Student: The target is the inactive histone-lysine N-methyltransferase SUVR2, from Pentapetalae.

Target sequence: MNKKETKTRVANAFRAMKAIGISEDKVKPVLKSLLILYDKNWALIEEENYRALADAIFERDELEAAEQSKKKIVNSQTTIRKKQPRQLKSLSGR

Starting antibody Fv: VH: QVQLVQSEAEVKKPGSSVKVSCKASGGTLNSYRISWVRQAPGQGLEWMGGISPYSGTTNYAQKFQGRVTITADKSTSTAYMELSSLRSEDTAVYYCARMKLGVYGGVSAGFDYWGQGTLVTVSS VL: DIQMTQSPSSLSASVGDRVTITCRASQSIDNLLNWYQQKPGKAPKLLIYAASRLQSGVPSRFSGSGSGTDFTLTISSLQPEDFATYYCQQAIGLKFTFGQGTKVEIK

Folding the sequences together gives this model.
């Protein structure tokens, strides 16, 4: 695939994601990762109106949210050193 | 709850072909890639090939190129693996497994759901 | 094709032991490495994906590390249900290669 065709496919992916409220900054790193995983098979990225790309971005958001929740839980447990039945480690639903 | 349900065990003669089916229930094959992995008795796992049912895009392990054909029927949510020119060393349990497309972070989605396996016995 | 070599081929361990299994790729696979557990007569079960990410429903005693060519699966405190065979798998380019497996047996 030539450089001009690749630029067009990237622009189309950005446009499709922008249409559903996803900024270019979130798309770039995920798109690069999918191209490596799929051996630059753009058909897998483009099928179902870029569903694989959208799903991958949402999964990145879920993983980042889960890591933030783990940091909050660890920090809370560090503040509360003793095991006390009434000092509950609050875990938000995921 | 996604389940992958495979066709029943088969006994085949050398030189013949076998076609194993893998039906997704509780979901569709869209957004997933289906792979076939076999395991001979007492041996390890061996990836054979896979298909993206939505696009029909296939790829195969070099060892099986020319003998294996993987297809899918989107309307029935079923993938198929056909192995030709069977030999006794093709006796194995054949698994289908799915991988979610759209996994981020340079991550492999991994095969998160597996069929129950189909024993294919090749004997004279 | 990328070759995956596991070490050791088998090991014996006691409940409560720390178990470490390694996997080496013949060329860099970044973090595109998965780990599976398989018990006799059953399909494999995904434990770890992307080298270090724990699959949903897998106990936290399982962990993975590594990138490039050298990867490690660790079981921090072996439980009776962990006696099984473990496989690594590379996933670059949607061409998958499994390691030969590591059998973990009760001592």
């Amino acid at each position: 695939m030539n450089k001009k065709e690749t630029k067009t496919r990237v622009a189309n992916a950005f446009r499709a994601m922008k249409a559903i409220g996803i900024s270019e900054d979130k798309v770039k790193p995920v798109l690069k990762s999918l191209l490596i995983l799929y051996d630059k098979n753009w058909a897998l990225i483009e099928e179902e109106n870029y569903r694989a790309l959208a799903d991958a971005i949402f999964e990145r958001d879920e993983l980042e949210a889960a890591e933030q929740s783990k940091k909050k839980i660890v920090n809370s447990q560090t503040t509360i050193r003793k095991k006390q039945p009434r000092q509950l480690k609050s875990l938000s639903g995921r | 709850q996604v389940q992958l349900v495979q066709s029943e065990a088969e006994v085949k003669k050398p030189g013949s072909s076998v076609k194993v089916s893998c039906k997704a229930s509780g979901g569709t094959l869209n957004s997933y890639r289906i792979s076939w992995v076999r395991q001979a008795p007492g041996q390890g796992l061996e990836w054979m090939g896979g298909i993206s049912p939505y696009s029909g895009t296939t790829n195969y392990a070099q060892k099986f190129q020319g003998r294996v054909t993987i297809t899918a029927d989107k309307s029935t949510s079923t993938a198929y693996m056909e192995l030709s020119s069977l030999r006794s060393e093709d006796t194995a349990v054949y698994y289908c497994a799915r991988m979610k497309l759209g996994v981020y972070g340079g991550v492999s989605a991994g095969f998160d759901y597996w069929g129950q396996g189909t024993l294919v016995t090749v004997s004279s | 094709d990328i070759q995956m070599t596991q070490s050791p081929s088998s090991l014996s361990a006691s409940v409560g032991d720390r178990v470490t299994i390694t996997c080496r790729a013949s060329q860099s696979i970044d973090n595109l490495l998965n780990w599976y557990q398989q018990k006799p007569g059953k399909a494999p079960k995904l434990l770890i994906y992307a080298a270090s990410r724990l699959q949903s429903g897998v106990p936290s005693r399982f962990s993975g590390s590594g990138s490039g060519t050298d990867f490690t699966l660790t079981i921090s405190s072996l439980q009776p249900e962990d006696f099984a065979t473990y496989y690594c798998q590379q996933a670059i380019g949607l061409k998958f290669t499994f390691g030969q497996g590591t059998k973990v047996e009760i001592k």

Tutor: All structures and mutation effects here are inferred from computed predictions, not measured.

Student: Numbering each chain sequentially, is predicted binding improved by HC Asn30 to Gly, HC Ser55 to Ala and LC Gly93 to Ser?

Tutor: It appears not; it worsens. Neither design has a reliable pose, so contacts cannot explain why.

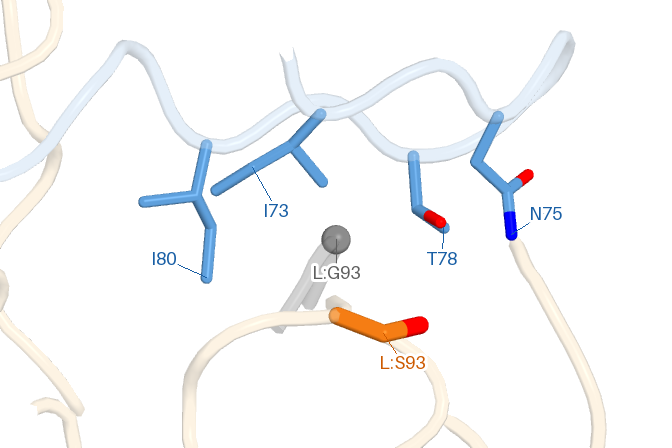
LC Gly93 to Ser near target Asn75 and Thr78, with old side chains gray, new ones orange and target residues blue. Each close-up shows one of several predicted models, with close polar atoms joined by dashes; a bond that most other predictions lack is treated as absent in the text.

Student: Would HC Ser31 to Tyr, Val103 to Ala and Tyr104 to Glu make predicted binding weaker or stronger?

Tutor: Probably neither; the predictions are roughly equal. The pose stays uncertain, and we keep the starting design.

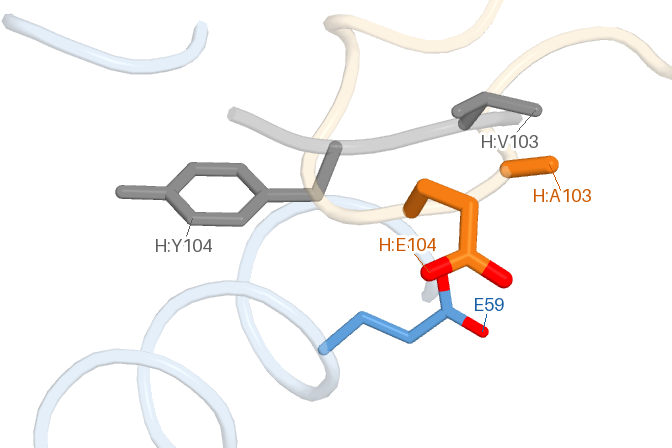
HC Tyr104 to Glu and Val103 to Ala, with target Glu59.

Student: Is modelled binding diminished by HC Asn30 to Ser, Ser31 to Glu and Ser108 to Asp?

Tutor: Yes, the prediction says so. These add negative charge, but without a dependable pose the cause is unclear.

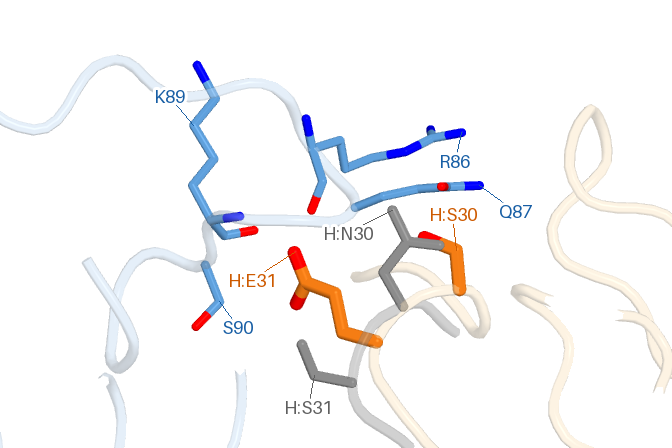
HC Ser31 to Glu and Asn30 to Ser, with target Arg86 and Lys89.

Student: Do HC Thr57 to Ile, HC Val103 to Tyr and LC Ala91 to Val improve predicted binding?

Tutor: It appears so, and this candidate becomes the current lead. A credible pose emerges: HC Ile57 rests against target Ala43 and Leu44, LC Val91 meets target Leu37, and HC Tyr103 grazes target Glu59. Covering nonpolar helix surface plausibly helps, though no mutation can be credited alone.

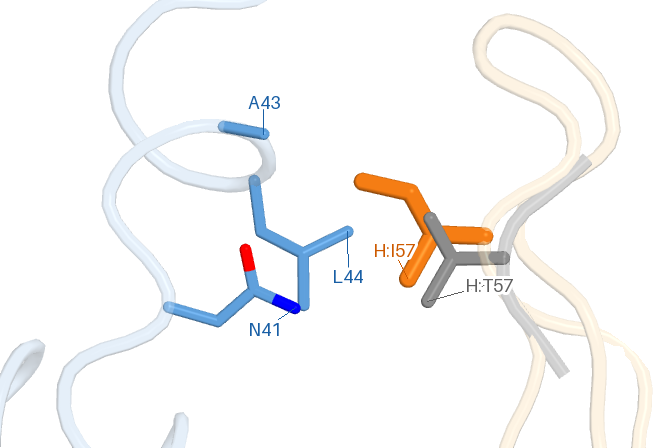
HC Thr57 to Ile, with target Ala43 and Leu44.

Student: Would the candidate with HC Ser31 to Asp, HC Leu101 to Tyr and LC Leu94 to Glu be predicted to bind weaker than the current lead, or stronger?

Tutor: Weaker, most likely, and the predicted pose becomes unreliable. HC Ser31 hydrogen-bonds to target Arg51 in the lead, while both leucines contact target Tyr38 and LC Leu94 also covers target Leu37. That hydrophobic patch may tolerate extra bulk or charge poorly.

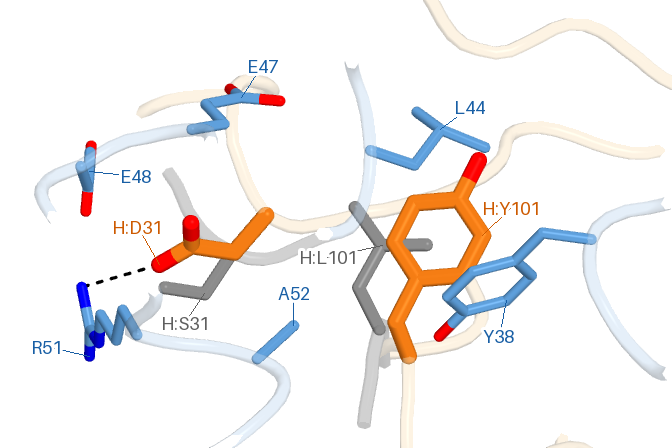
HC Leu101 to Tyr and Ser31 to Asp, with target Tyr38 and Arg51.

Student: Is computed binding diminished by HC Tyr103 to Asp, HC Gly106 to Arg and LC Val91 to Ile?

Tutor: No, it is predicted to be about the same, so the lead stands. HC Asp103 puts like charge beside target Glu59, perhaps offset by HC Arg106 reaching target Leu63 and HC Val107 meeting Glu59. LC Ile91 still covers target Leu37.

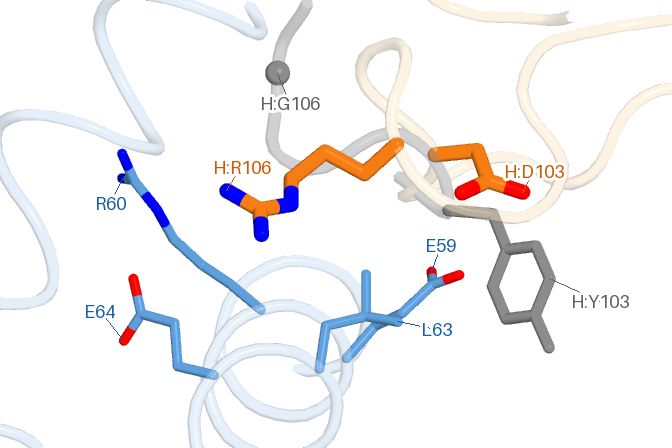
HC Gly106 to Arg and Tyr103 to Asp, with target Glu59 and Leu63.

Student: Is the lead improved by HC Ser31 to Phe, Tyr103 to Val and Tyr104 to Phe?

Tutor: It appears not; the prediction hardly changes. HC Phe31 trades the hydrogen bond to target Arg51 for packing against it and Glu48. HC Val103 and Phe104 engage target Glu59 more closely, through packing and a backbone hydrogen bond respectively. These may cancel out.

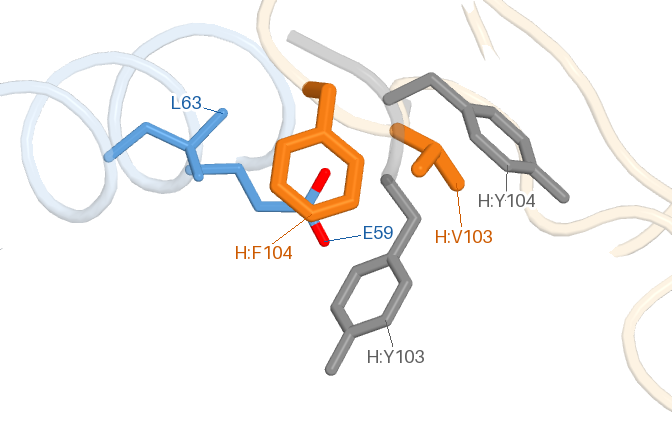
HC Tyr104 to Phe and Tyr103 to Val, with target Glu59 and Leu63.

Student: Would HC Gly102 to Ala, LC Asn31 to Ile and LC Ile92 to Leu make modelled binding weaker or stronger?

Tutor: Much stronger, by the prediction, making this the current lead. The pose shifts, and HC position 102 gives up backbone hydrogen bonds to target Tyr38 and Ala56. In exchange, HC Ser31 hydrogen-bonds to target Glu48, HC Leu101 reaches target Ala52, and HC Tyr103 meets target Arg60. LC Leu92 settles against target Ile36, while LC Ile31 makes no lasting contact. Alanine restricts backbone freedom and may reshape the loop, but its effect is not isolated.

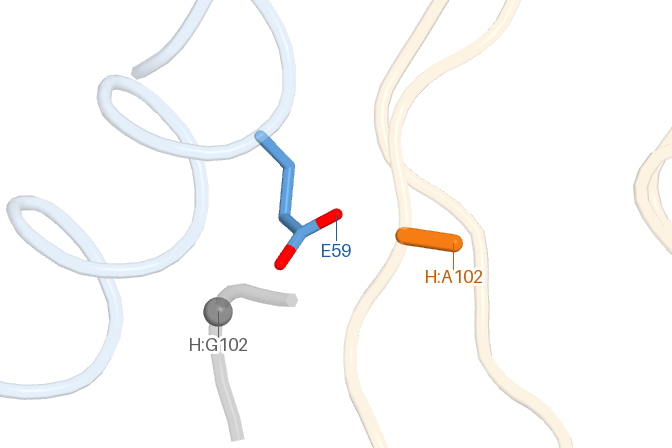
HC Gly102 to Ala, with target Glu59.

Student: Is expected binding diminished by HC Val107 to Leu, HC Ala109 to Phe and LC Leu94 to Phe?

Tutor: Yes, greatly, in the prediction. HC Phe109 gains contact with target Leu37 and Tyr38, but the pose moves. HC position 107 loses its backbone hydrogen bond to target Ser33, HC Lys100 its salt bridge to target Glu59, and LC Val91 and Leu92 their hold on target Leu37 and Ile36. Larger side chains may overfill a snug site.

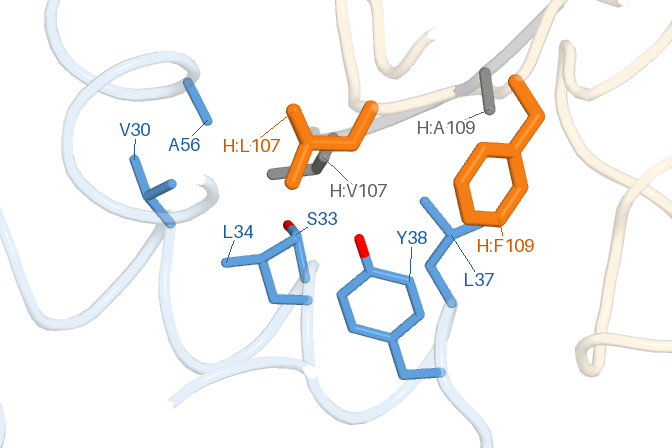
HC Val107 to Leu and Ala109 to Phe, with target Ser33, Leu37 and Tyr38.

Student: Do HC Arg33 to Ser, HC Ser108 to Thr and LC Arg53 to Leu improve the lead?

Tutor: It appears not; predicted binding worsens sharply. HC Arg33 lies against target Leu44, which serine no longer reaches. The other positions only skim the target before and after. Losing arginine's long chain, or the positive charges, may matter.

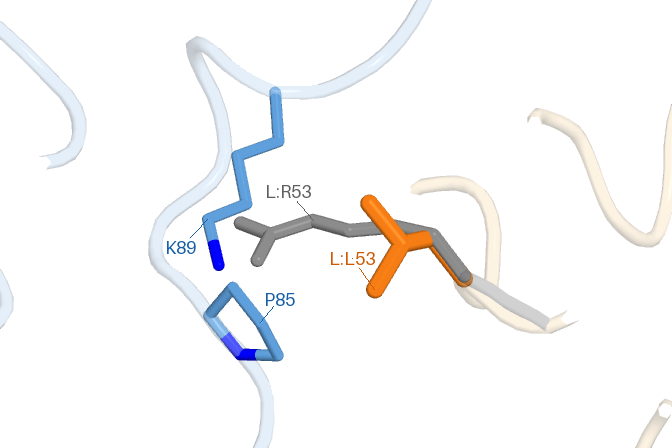
LC Arg53 to Leu, with target Pro85 and Lys89.

Student: With HC Ile34 to Val, HC Gly110 to Tyr and LC Asp30 to Leu, would the candidate be predicted to bind weaker or stronger?

Tutor: Stronger, the prediction suggests, so this becomes the current lead. LC Leu30 reaches target Ile36, where aspartate made no stable contact, plausibly extending the hydrophobic patch. Neither HC position touches the target consistently, though either could help indirectly.

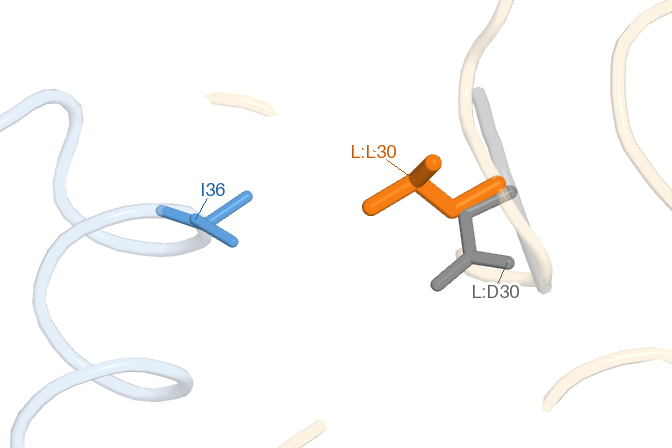
LC Asp30 to Leu, with target Ile36.

Student: Is modelled binding diminished by HC Arg33 to Asp, Tyr54 to Lys and Gly106 to Leu?

Tutor: Yes, heavily, by the prediction. Shortening HC Arg33 again forfeits target Leu44. HC Lys54 keeps only target Glu48 of the Glu47 and Glu48 pair that tyrosine covers, with no salt bridge. HC Ser31 also loses its bond to Glu48, while HC Leu106 still just brushes target Ser33.

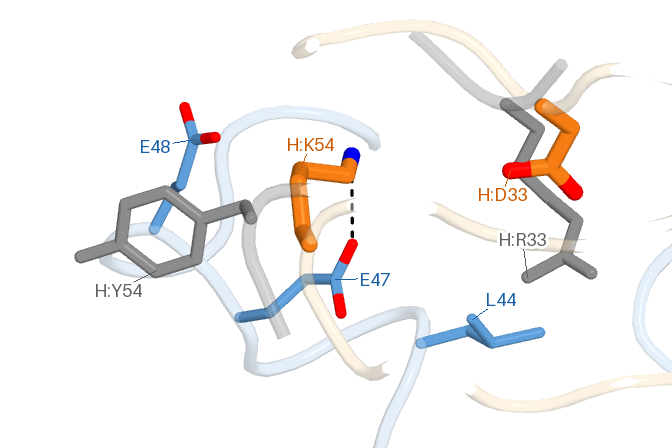
HC Tyr54 to Lys and Arg33 to Asp, with target Leu44, Glu47 and Glu48.

Student: Do HC Ser31 to Phe, Tyr103 to Val and Ala109 to Ser improve the lead?

Tutor: It appears not; predicted binding falls steeply. HC Phe31 cannot keep serine's hydrogen bonds to target Glu48 and Arg51. HC Val103 adds target Ala56, but HC Val107 loses target Leu34 and Ala56, and HC Tyr104 loses target Leu63. The first two mutations appeared in a neutral candidate earlier, so the shifted pose or the different accompanying mutation may matter.

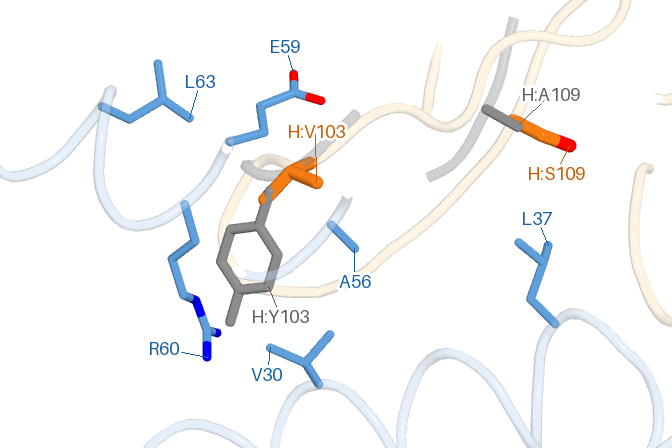
HC Tyr103 to Val and Ala109 to Ser, with target Leu37, Ala56 and Glu59.

Student: Would the candidate with HC Ser55 to Thr, Tyr104 to Val and Ser108 to Gly be predicted to bind weaker or stronger?

Tutor: Far weaker, as modelled. HC Thr55 keeps the hydrogen bond to target Glu47, and HC Val104 still meets target Leu63. HC Val107 loses its backbone bond to target Ser33, perhaps because the neighboring glycine loosens the loop. The contacts explain little else.

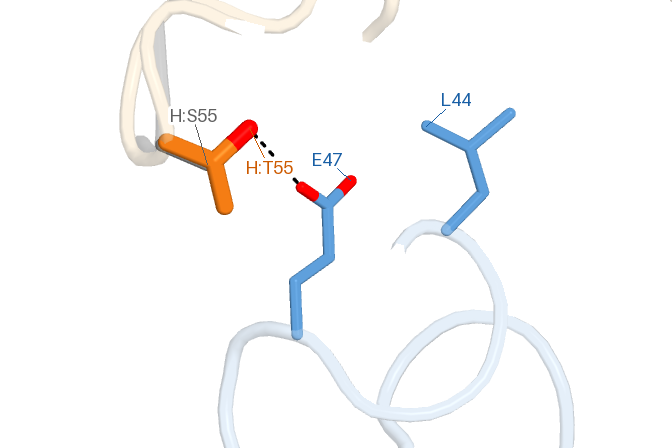
HC Ser55 to Thr, with target Leu44 and Glu47.

Student: Is computed binding diminished by HC Ser52 to Ala, HC Tyr103 to Val and LC Leu92 to Ile?

Tutor: Yes, a large drop is predicted. HC Ala52 lacks the hydroxyl that bonds to target Glu47, and LC Ile92 leaves target Ile36 for Asp39. HC Ile57 loses target Leu44, and HC Leu101 loses target Tyr38. Broader contact from HC Val103 and a salt bridge from HC Arg33 to Glu47 apparently cannot compensate.

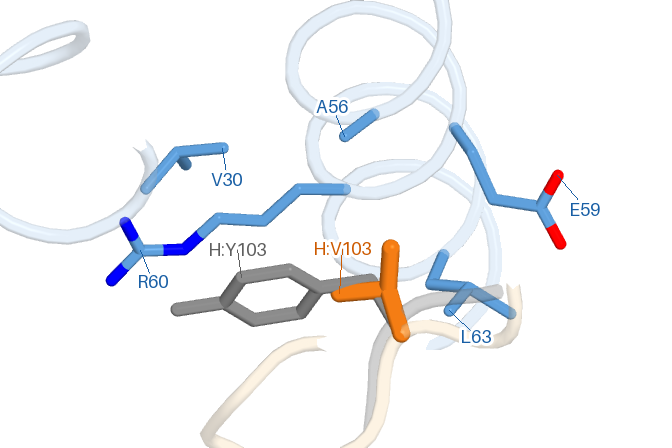
HC Tyr103 to Val, with target Ala56, Glu59, Arg60 and Leu63.

Student: Do HC Leu101 to Lys, Tyr103 to Asp and Ser108 to Glu improve the lead?

Tutor: It appears not; predicted binding worsens greatly, and no trustworthy pose remains. Charges replace residues lying by target Tyr38, Ala52 and Leu37, where shedding water would be costly. HC Asp103, tolerated in an earlier candidate, may also repel target Glu59.

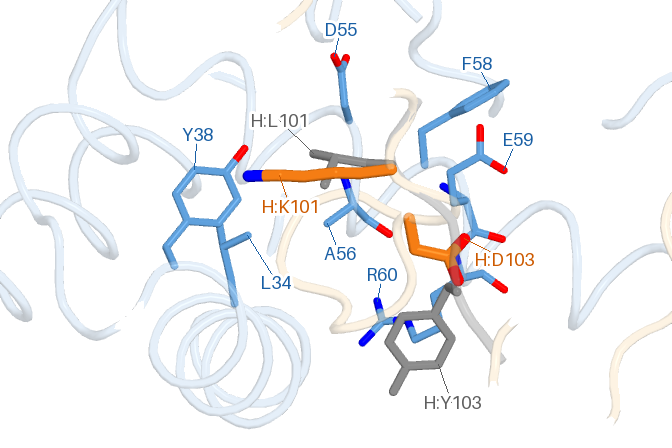
HC Leu101 to Lys and Tyr103 to Asp, with target Tyr38 and Glu59.

Student: Which design is best overall?

Tutor: The lead that introduced LC Leu30, predicted to bind far better than the start: VH: QVQLVQSEAEVKKPGSSVKVSCKASGGTLNSYRVSWVRQAPGQGLEWMGGISPYSGITNYAQKFQGRVTITADKSTSTAYMELSSLRSEDTAVYYCARMKLAYYGGVSAYFDYWGQGTLVTVSS VL: DIQMTQSPSSLSASVGDRVTITCRASQSILILLNWYQQKPGKAPKLLIYAASRLQSGVPSRFSGSGSGTDFTLTISSLQPEDFATYYCQQVLGLKFTFGQGTKVEIK

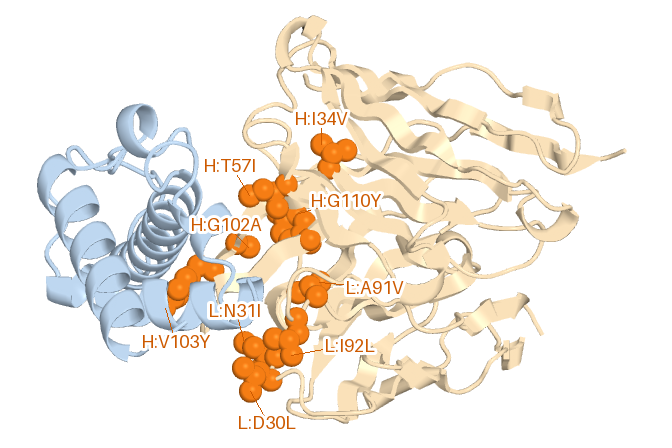
The final complex, with target pale blue, binder pale orange and changed side chains as orange spheres.

Student: What does this target want from a binder?

Tutor: The predictions favor aliphatic side chains over target Ile36, Leu37 and Tyr38, supplied by LC Leu30, Leu32, Val91, Leu92 and Leu94 and HC Leu101. LC Gly93 and Leu94 add backbone hydrogen bonds to Leu37. HC Val107 fits target Ser33, Leu34 and Ala56, while HC Ile57 and Arg33 cover target Leu44.

On the polar side, they favor small hydroxyls at HC 31, 52 and 55 for target Glu47, Glu48 and Arg51, with HC Tyr54 alongside. HC Lys100 pairs with target Glu59, and HC Tyr103 and Tyr104 cover Glu59, Arg60 and Leu63.

Since mutations came in groups, the cautions are tentative: avoid charge on the hydrophobic patch, extra bulk at HC 107, HC 109 and LC 94, shortening HC Arg33, and removing those hydroxyls.